Reading the interface of a minibinder against yvyE

The starting design is a helical minibinder of 87 residues, modelled against the IMPACT family member yvyE from Wohlfahrtiimonas. Its first helix lies across helices of the target, while its second helix and the following loop sit beside a glycine-rich target loop.

The target sequence, possibly one domain of the protein: MTETYFEIAANVHSEFTEQKSKFLGFAHRVQSEEEIKAIIADLRAMHPNANHVCYAYRLGKHYELYRFSDDGEPGGTAGRPIFGQIEAFKVTNVLVAVVRYFGGIKLGTGGLVANYQKSARLTLDAAQVIEHKILQSLQFVYDYDVTSDIQQLLHVSKAVVEATDYAERCVCTVSLEPSQIDDFKHKLIQIKNTQLLSP

The starting binder: MKEEFNKASMESVKLLLRFHEESKKVKDEEKRERLEDKLDKVFDKYSYYLKKLENGEEVDEEEAEIAIKVAKYFNDLIRKAIEELKQ

Co-folded model of the target and the binder:
Amino acid sequence: MTETYFEIAANVHSEFTEQKSKFLGFAHRVQSEEEIKAIIADLRAMHPNANHVCYAYRLGKHYELYRFSDDGEPGGTAGRPIFGQIEAFKVTNVLVAVVRYFGGIKLGTGGLVANYQKSARLTLDAAQVIEHKILQSLQFVYDYDVTSDIQQLLHVSKAVVEATDYAERCVCTVSLEPSQIDDFKHKLIQIKNTQLLSP
Amino acid sequence: MKEEFNKASMESVKLLLRFHEESKKVKDEEKRERLEDKLDKVFDKYSYYLKKLENGEEVDEEEAEIAIKVAKYFNDLIRKAIEELKQ
Repeated sequence: MTETYFEIAANVHSEFTEQKSKFLGFAHRVQSEEEIKAIIADLRAMHPNANHVCYAYRLGKHYELYRFSDDGEPGGTAGRPIFGQIEAFKVTNVLVAVVRYFGGIKLGTGGLVANYQKSARLTLDAAQVIEHKILQSLQFVYDYDVTSDIQQLLHVSKAVVEATDYAERCVCTVSLEPSQIDDFKHKLIQIKNTQLLSP
Repeated sequence: MKEEFNKASMESVKLLLRFHEESKKVKDEEKRERLEDKLDKVFDKYSYYLKKLENGEEVDEEEAEIAIKVAKYFNDLIRKAIEELKQ
């Protein structure tokens, strides 16, 4: 089974007003917490009169790192509803931020949760979600006299060659779909004087 | 543990969304406001633990157990408030 992950194709935004409060939603492609910190700082600079810049993000091909912030809203009313939409859209490597201007009418706890969720949903609805395959790397060494055999194996396996270092021996790094790994390894060991280096 | 608290707190989000949707169906504004106030009063204690976790603050095992109990209690209150809205 090939593992996959989903990302948004491009940065998107949305806007709506609810009971005089204005909600501006932003979804950004991101690769690191450093990048996220910079984007949040820019949003605060562009919206100096906004009462709150709330957000959630998730990073990693395996969905492994996430954070959320209520930015002075009552705890749990903004960041978690936003993250709930990141989860619903099944996306990673994404920051969703919501800028709120208070309009003078209290929304209540339920209303805050509903409107932060709505802002995140509308923003992510505007995005095109794209699927990526998770590939696994293999590294192996072989002698020059089997180069033809190695090249044929790479071709039939449709392996993506990342690098080949030509020295006393050839060290090749390839990427494959996880489902192809065992077959590739089996075929590789049939070629004389080959050795897996990692994993 | 943190996983149990995260499950309880995400359940709170779902319940509050449901409460919001049901409250729109109720024409009695005084009933709606009374139930909202009831939930808001308890929410402050729950919010305390959510804020600690969002800020990355360390939470020992004893405090984590309290946070889970508070989250579950809040979830029960939301469920009761939803049932009252339907009456």

Ser9, Met10 and Val13 of the binder gather around the target's Arg80. Farther along, Leu16, Leu17 and His20 cover the target surface from Thr109 to Gln117. Every structure and outcome here is a computed prediction, with no laboratory measurement behind it.

The first variant is Ser47→Pro, in the binder's loop, where serine rests against the target's Gly75 and hydrogen bonds to its backbone. The modelled interface improves, and this becomes the current lead. Proline makes no lasting target contact, but the binder shifts: Tyr46 meets target Gly75, Asn55 forms a backbone hydrogen bond with target Arg67, and Phe43 leaves the glycine-rich loop. Proline restricts the backbone, so the benefit may come from reshaping the binder's loop.

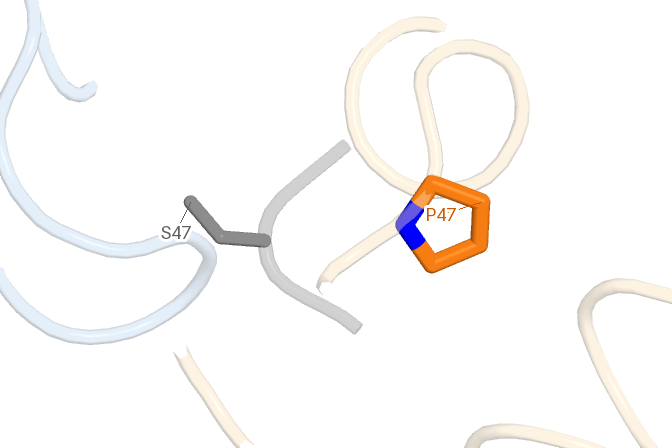
Ser47→Pro with the old binder overlaid on the new pose, old side chain gray and new orange; target residues, blue in these close-ups, are too distant to appear. Dashes in these pictures mark polar contacts in a single prediction; the text goes by what most predictions agree on, which may be fewer bonds.

Lys2→Asp reverses a charge at the start of the first helix, where lysine leans on the target's Tyr66. The substitution is predicted to be neutral and is not kept. The shorter aspartate loses that contact, which suggests it matters little.

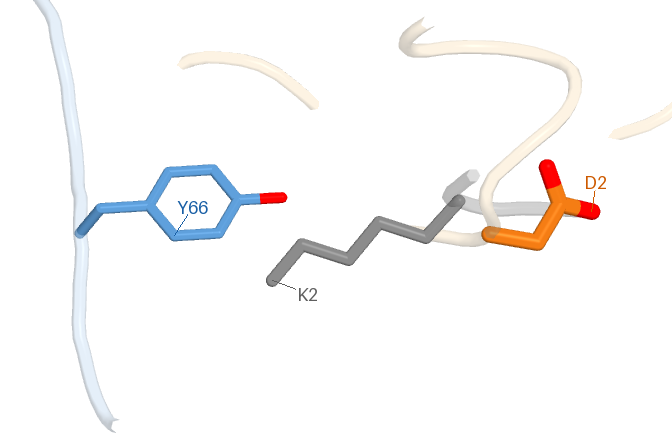
Lys2→Asp beside target Tyr66.

Leu17→Glu puts a charge where leucine covers the target's Val113, Ala114 and Gln117. The variant scores level with the current lead, which stays. Glutamate gives up the nonpolar contacts and hydrogen bonds to target Gln117, plausibly an even trade.

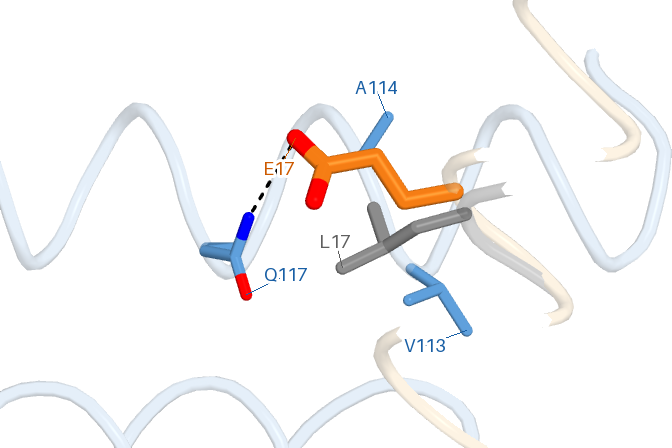
Leu17→Glu with target Val113, Ala114 and Gln117.

In Phe43→His + Leu50→His, the second-helix phenylalanine touches the target's Thr109, and the loop leucine has no steady partner. The pair is predicted to be beneficial, and both are carried forward. His43 keeps target Thr109, reaches Pro74 and Gly75, and hydrogen bonds to the Gly75 backbone. His50 settles against target Gly75 and Gly76. Glycine leaves its backbone accessible, which probably suits a compact polar ring, though neither histidine can be credited separately.

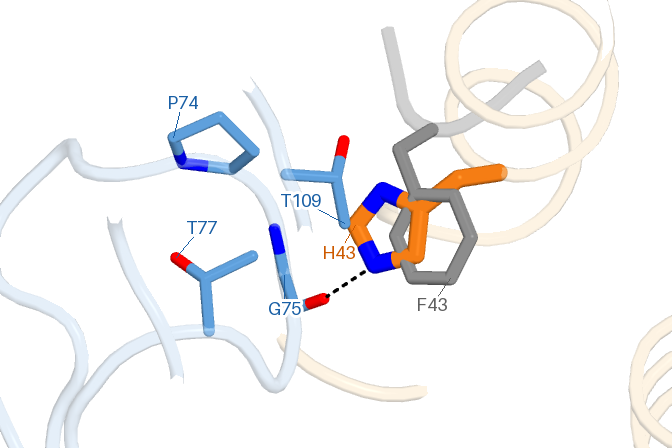
Phe43→His with target Pro74, Gly75, Thr77 and Thr109.

Leu16→Gln + His20→Thr changes adjacent turns of the first helix. Leucine contacts the target's Thr109, Gly110 and Val113, and histidine lies over its Gly110, Gly111 and Ala114. This variant scores below the current lead. Gln16 retains only target Val113, and Thr20 merely grazes Gly110 and Ala114. Poorer coverage of this small-residue surface is the likely cost.

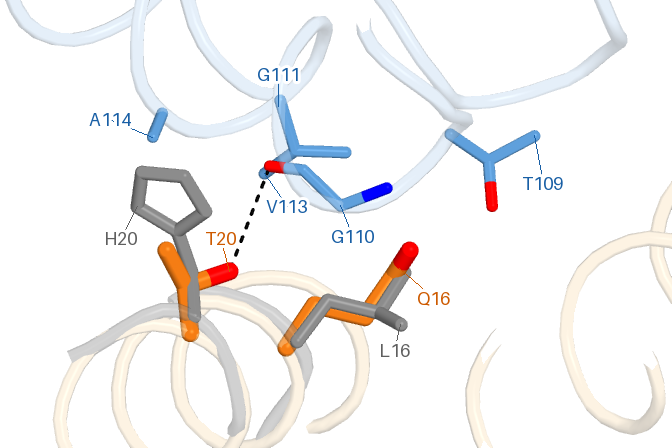
Leu16→Gln + His20→Thr with target Thr109, Gly110, Gly111, Val113 and Ala114.

Met10→Phe + Leu16→Phe brings in aromatic rings where methionine meets the target's Arg80 and leucine meets its Thr109, Gly110 and Val113. The modelled interface deteriorates. Both rings keep the same partners, so the contacts do not explain the loss; rigid bulk may simply fit less well.

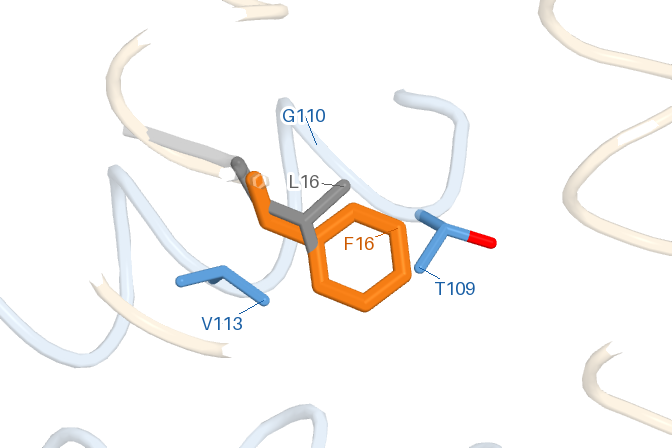
Leu16→Phe with target Thr109, Gly110 and Val113.

Glu3→Gln + Val13→Met pairs a first-helix position lacking target contacts with a valine nestled against the target's Arg80, Pro81 and Val113. Predicted binding is about the same, and neither is adopted. Gln3 stays free, while Met13 keeps target Arg80 and Pro81 but loses Val113. The binder's Asn6 loses its hydrogen bonds as Tyr48 and Tyr49 engage the glycine-rich loop, changes that may cancel out.

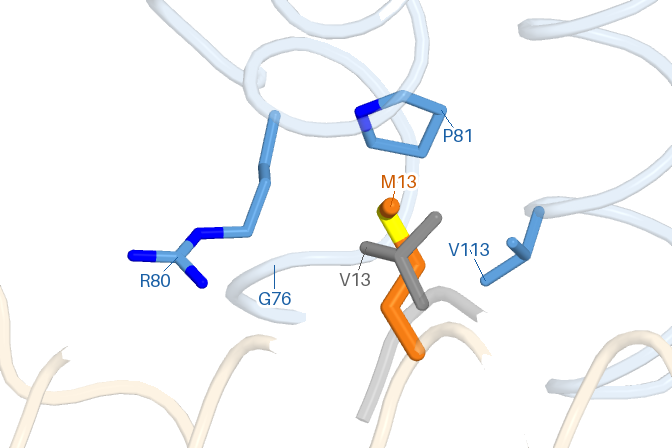
Val13→Met with target Gly76, Arg80, Pro81 and Val113.

Val13→Leu + Leu17→Arg enlarges that same valine and replaces the leucine lying on the target's Val113, Ala114 and Gln117. The result is predicted to be neutral, leaving the current lead in place. Both new residues keep the old partners, and Arg17 adds a hydrogen bond to target Gln117. Arginine's hydrocarbon stem can apparently stand in for leucine.

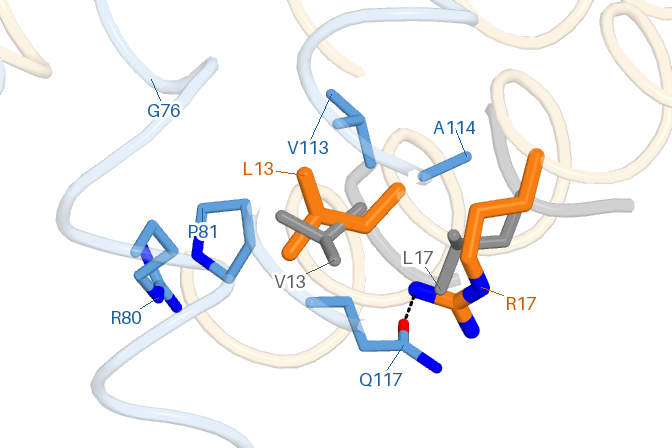
Val13→Leu + Leu17→Arg with target Gly76, Arg80, Pro81, Val113, Ala114 and Gln117.

Glu3→Arg + Pro47→Met alters two binder residues that have no stable contact with the target. The variant is predicted to bind far worse. Arg3 remains unengaged, and Met47 actually gains a contact with target Gly75. Losing proline's backbone constraint would fit the earlier result at this position, although the charge reversal could also contribute.

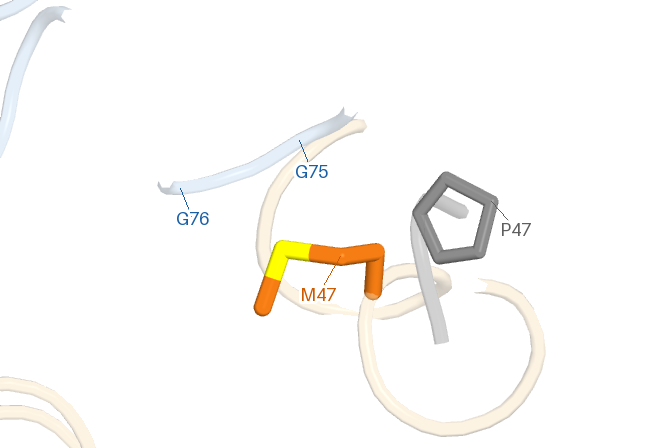
Pro47→Met with target Gly75 and Gly76.

With Phe5→Tyr + Asn6→Asp, attention moves to a first-helix phenylalanine that just brushes the target's Arg80 and an asparagine hydrogen bonded to its Tyr66 and Arg80. The modelled interface holds steady, so the pair is left behind. Tyr5 is equally marginal. Asp6 keeps the bond to target Tyr66 and forms a salt bridge with Arg80. Burying charges means stripping away water, which may offset the added attraction.

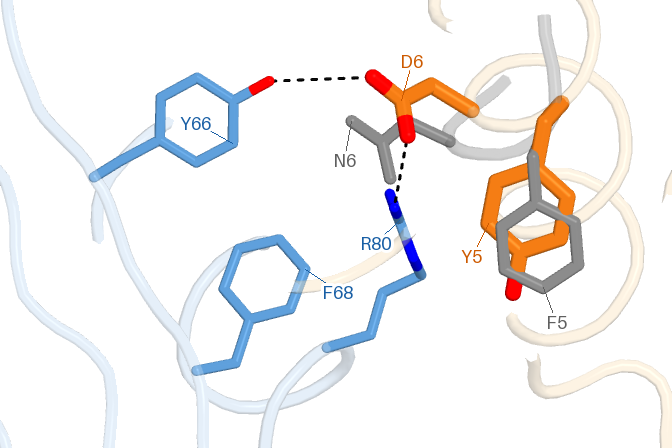
Phe5→Tyr + Asn6→Asp with target Tyr66, Phe68 and Arg80.

Glu3→Arg + Asn6→Trp combines the noncontacting glutamate with the asparagine that links the target's Tyr66 and Arg80. It is predicted to be deleterious. Trp6 lies against target Tyr66, Phe68 and Phe83 but makes neither hydrogen bond. Aromatic contact may be a poor exchange here, though Arg3, again touching nothing, has now appeared in two unfavorable variants and could share the blame.

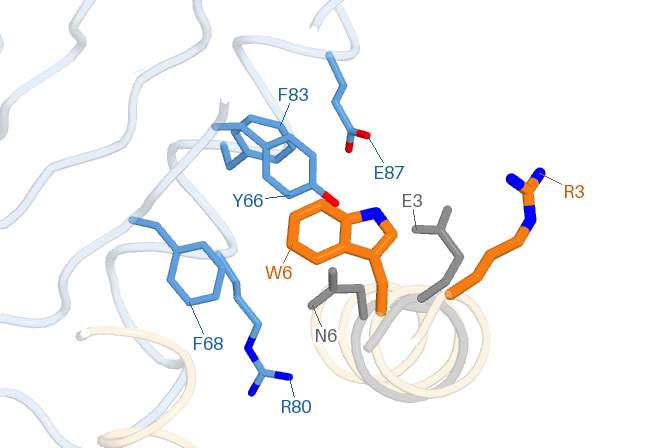
Glu3→Arg + Asn6→Trp with target Tyr66, Phe68, Arg80, Phe83 and Glu87.

His50→Phe + Glu54→Leu makes the loop and third helix more hydrophobic. Histidine touches the target's Gly75 and Gly76; glutamate touches its Ser69 and hydrogen bonds to the backbone of Asp70, close to that residue's like charge. The variant scores below the current lead. Phe50 loses contact, and Leu54 takes over the target glycines. Removing the repulsion evidently isn't enough, perhaps because this region prefers polar partners.

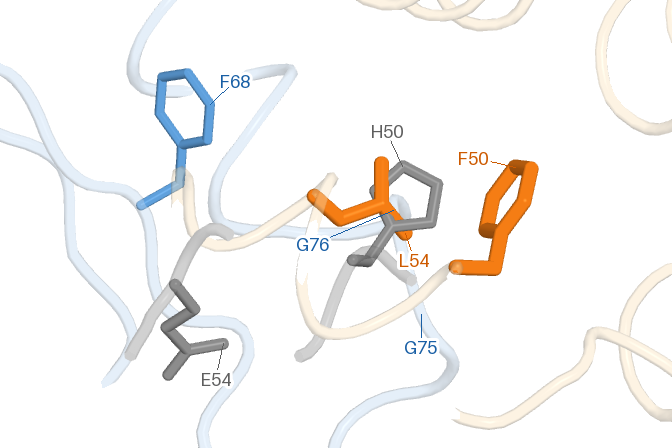
His50→Phe + Glu54→Leu, old binder overlaid on the new pose, with target Phe68, Gly75 and Gly76.

Leu17→Val + Ile78→Val trims the leucine on the target's Val113, Ala114 and Gln117, along with a fourth-helix isoleucine that has no target contact. The modelled interface improves greatly, making this the current lead. Val17 keeps target Val113 and Ala114, and Val78 stays off the interface. Elsewhere, the binder's Ser9 hydrogen bonds to target Arg80 and Tyr48 to the backbone of target Gly76. Those bonds also appeared in a neutral variant, so they cannot fully explain the gain. Either valine may let the helices seat better.

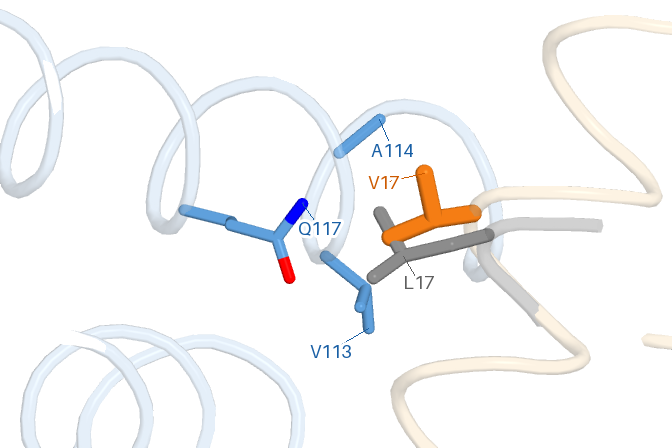
Leu17→Val with target Val113, Ala114 and Gln117.

Tyr48→Val + Glu54→Lys replaces the tyrosine bonded to the target's Gly76 and the glutamate, which now touches its Phe68 and forms a salt bridge with Arg80. The pair is predicted to be strongly deleterious. Val48 makes no lasting contact, Lys54 keeps only target Phe68, and the binder's Tyr49 leaves the target glycines. Losing a backbone anchor and a complementary charge together is a plausible cause.

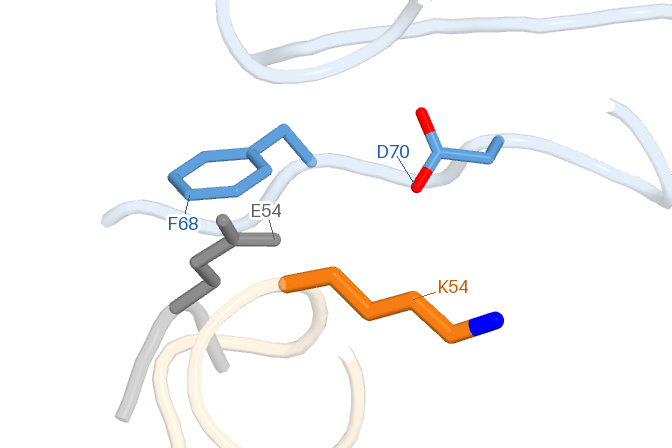
Glu54→Lys, old binder overlaid on the new pose, with target Phe68 and Asp70.

Val13→Met + His43→Tyr enlarges the valine on the target's Arg80, Pro81 and Val113, and the histidine that touches its Pro74 and Thr109 while bonding to the Gly75 backbone. Predicted binding is much worse. Tyr43 preserves that bond and exchanges target Pro74 for Gly75 and Thr77. Met13 retains only target Val113, and the binder's Asn6 and Ser9 lose their hydrogen bonds. Methionine was tolerated earlier, so the larger ring or the combination may be displacing the first helix.

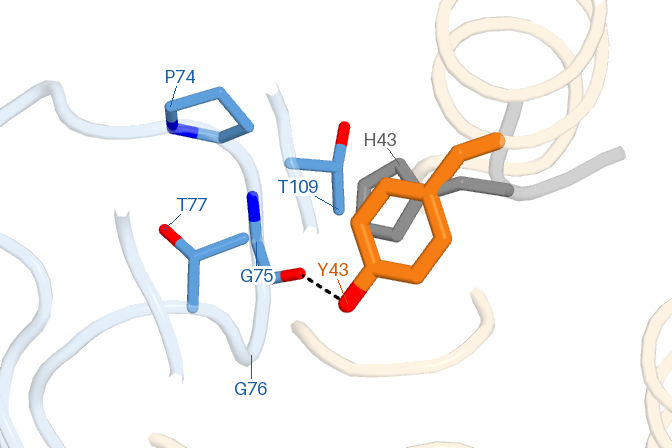
His43→Tyr with target Pro74, Gly75, Gly76, Thr77 and Thr109.

Leu16→Phe + Asp40→Lys centers on the target's Thr109. Leucine touches it and target Val113, while the second-helix aspartate hydrogen bonds to both its side chain and its backbone. The modelled interface deteriorates sharply. Phe16 adds target Gly110, but Lys40 only skims Thr109. Lysine cannot accept hydrogen bonds as aspartate does, a likely penalty, although Phe16 has featured in a decline before.

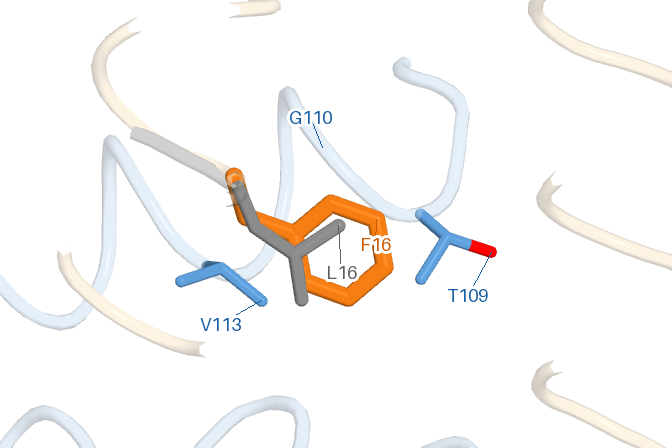
Leu16→Phe with target Thr109, Gly110 and Val113.

Lys24→Arg + Asp40→Ser changes a noncontacting first-helix lysine and the same aspartate anchored to the target's Thr109. This variant scores far below the current lead. Arg24 remains free. Ser40 still bonds to target Thr109 but misses its backbone, and the binder's Tyr48 loses target Gly76. Both replacements at position 40 lose that backbone bond, which points to it as important, though neither was tested alone.

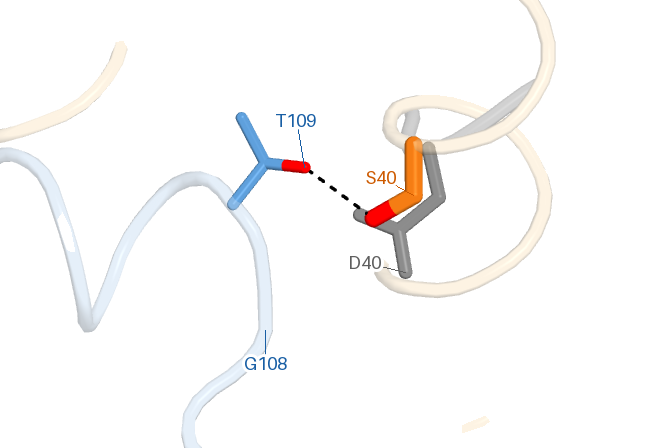
Asp40→Ser with target Gly108 and Thr109.

The best design overall carries Leu17→Val + Phe43→His + Ser47→Pro + Leu50→His + Ile78→Val. It is predicted to bind far better than the start, with a confidently modelled interface.

Its sequence: MKEEFNKASMESVKLLVRFHEESKKVKDEEKRERLEDKLDKVHDKYPYYHKKLENGEEVDEEEAEIAIKVAKYFNDLVRKAIEELKQ

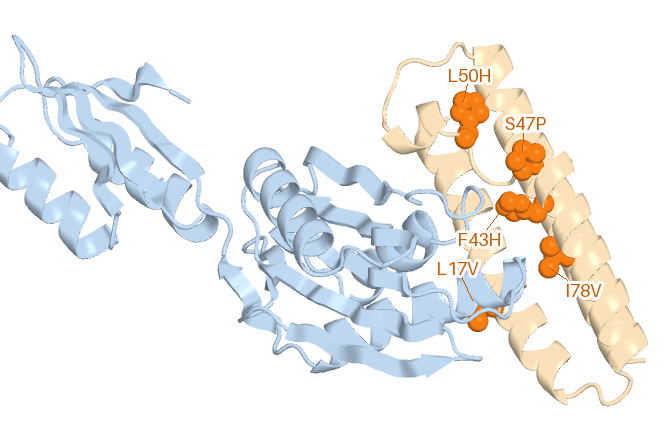
The final complex, with the target pale blue, the binder pale orange and side chains that differ from the start as orange spheres.

The predictions favor modest nonpolar side chains along the binder's first helix: Met10 and Val13 by the target's Arg80, Leu16 and Val17 by its Val113, with the His20 ring covering its Gly110, Gly111 and Ala114. Position 17 tolerates either charge, but valine belongs to the best design. Around target Arg80, they favor polar or acidic partners, namely the binder's Asn6 (or aspartate), Ser9 and Glu54.

They also favor side chains that hydrogen bond to the target's exposed backbone: the binder's Asp40 to Thr109, His43 to Gly75 and Tyr48 to Gly76. Pro47, His50 and Val78 are worth keeping despite having no steady target contact in the final model. Since most substitutions came in pairs, the cautions are provisional: avoid large aromatics at binder positions 6, 10, 16 and 50, tyrosine at 43, arginine at 3, and replacing His20, Asp40, Pro47, Tyr48 or Glu54.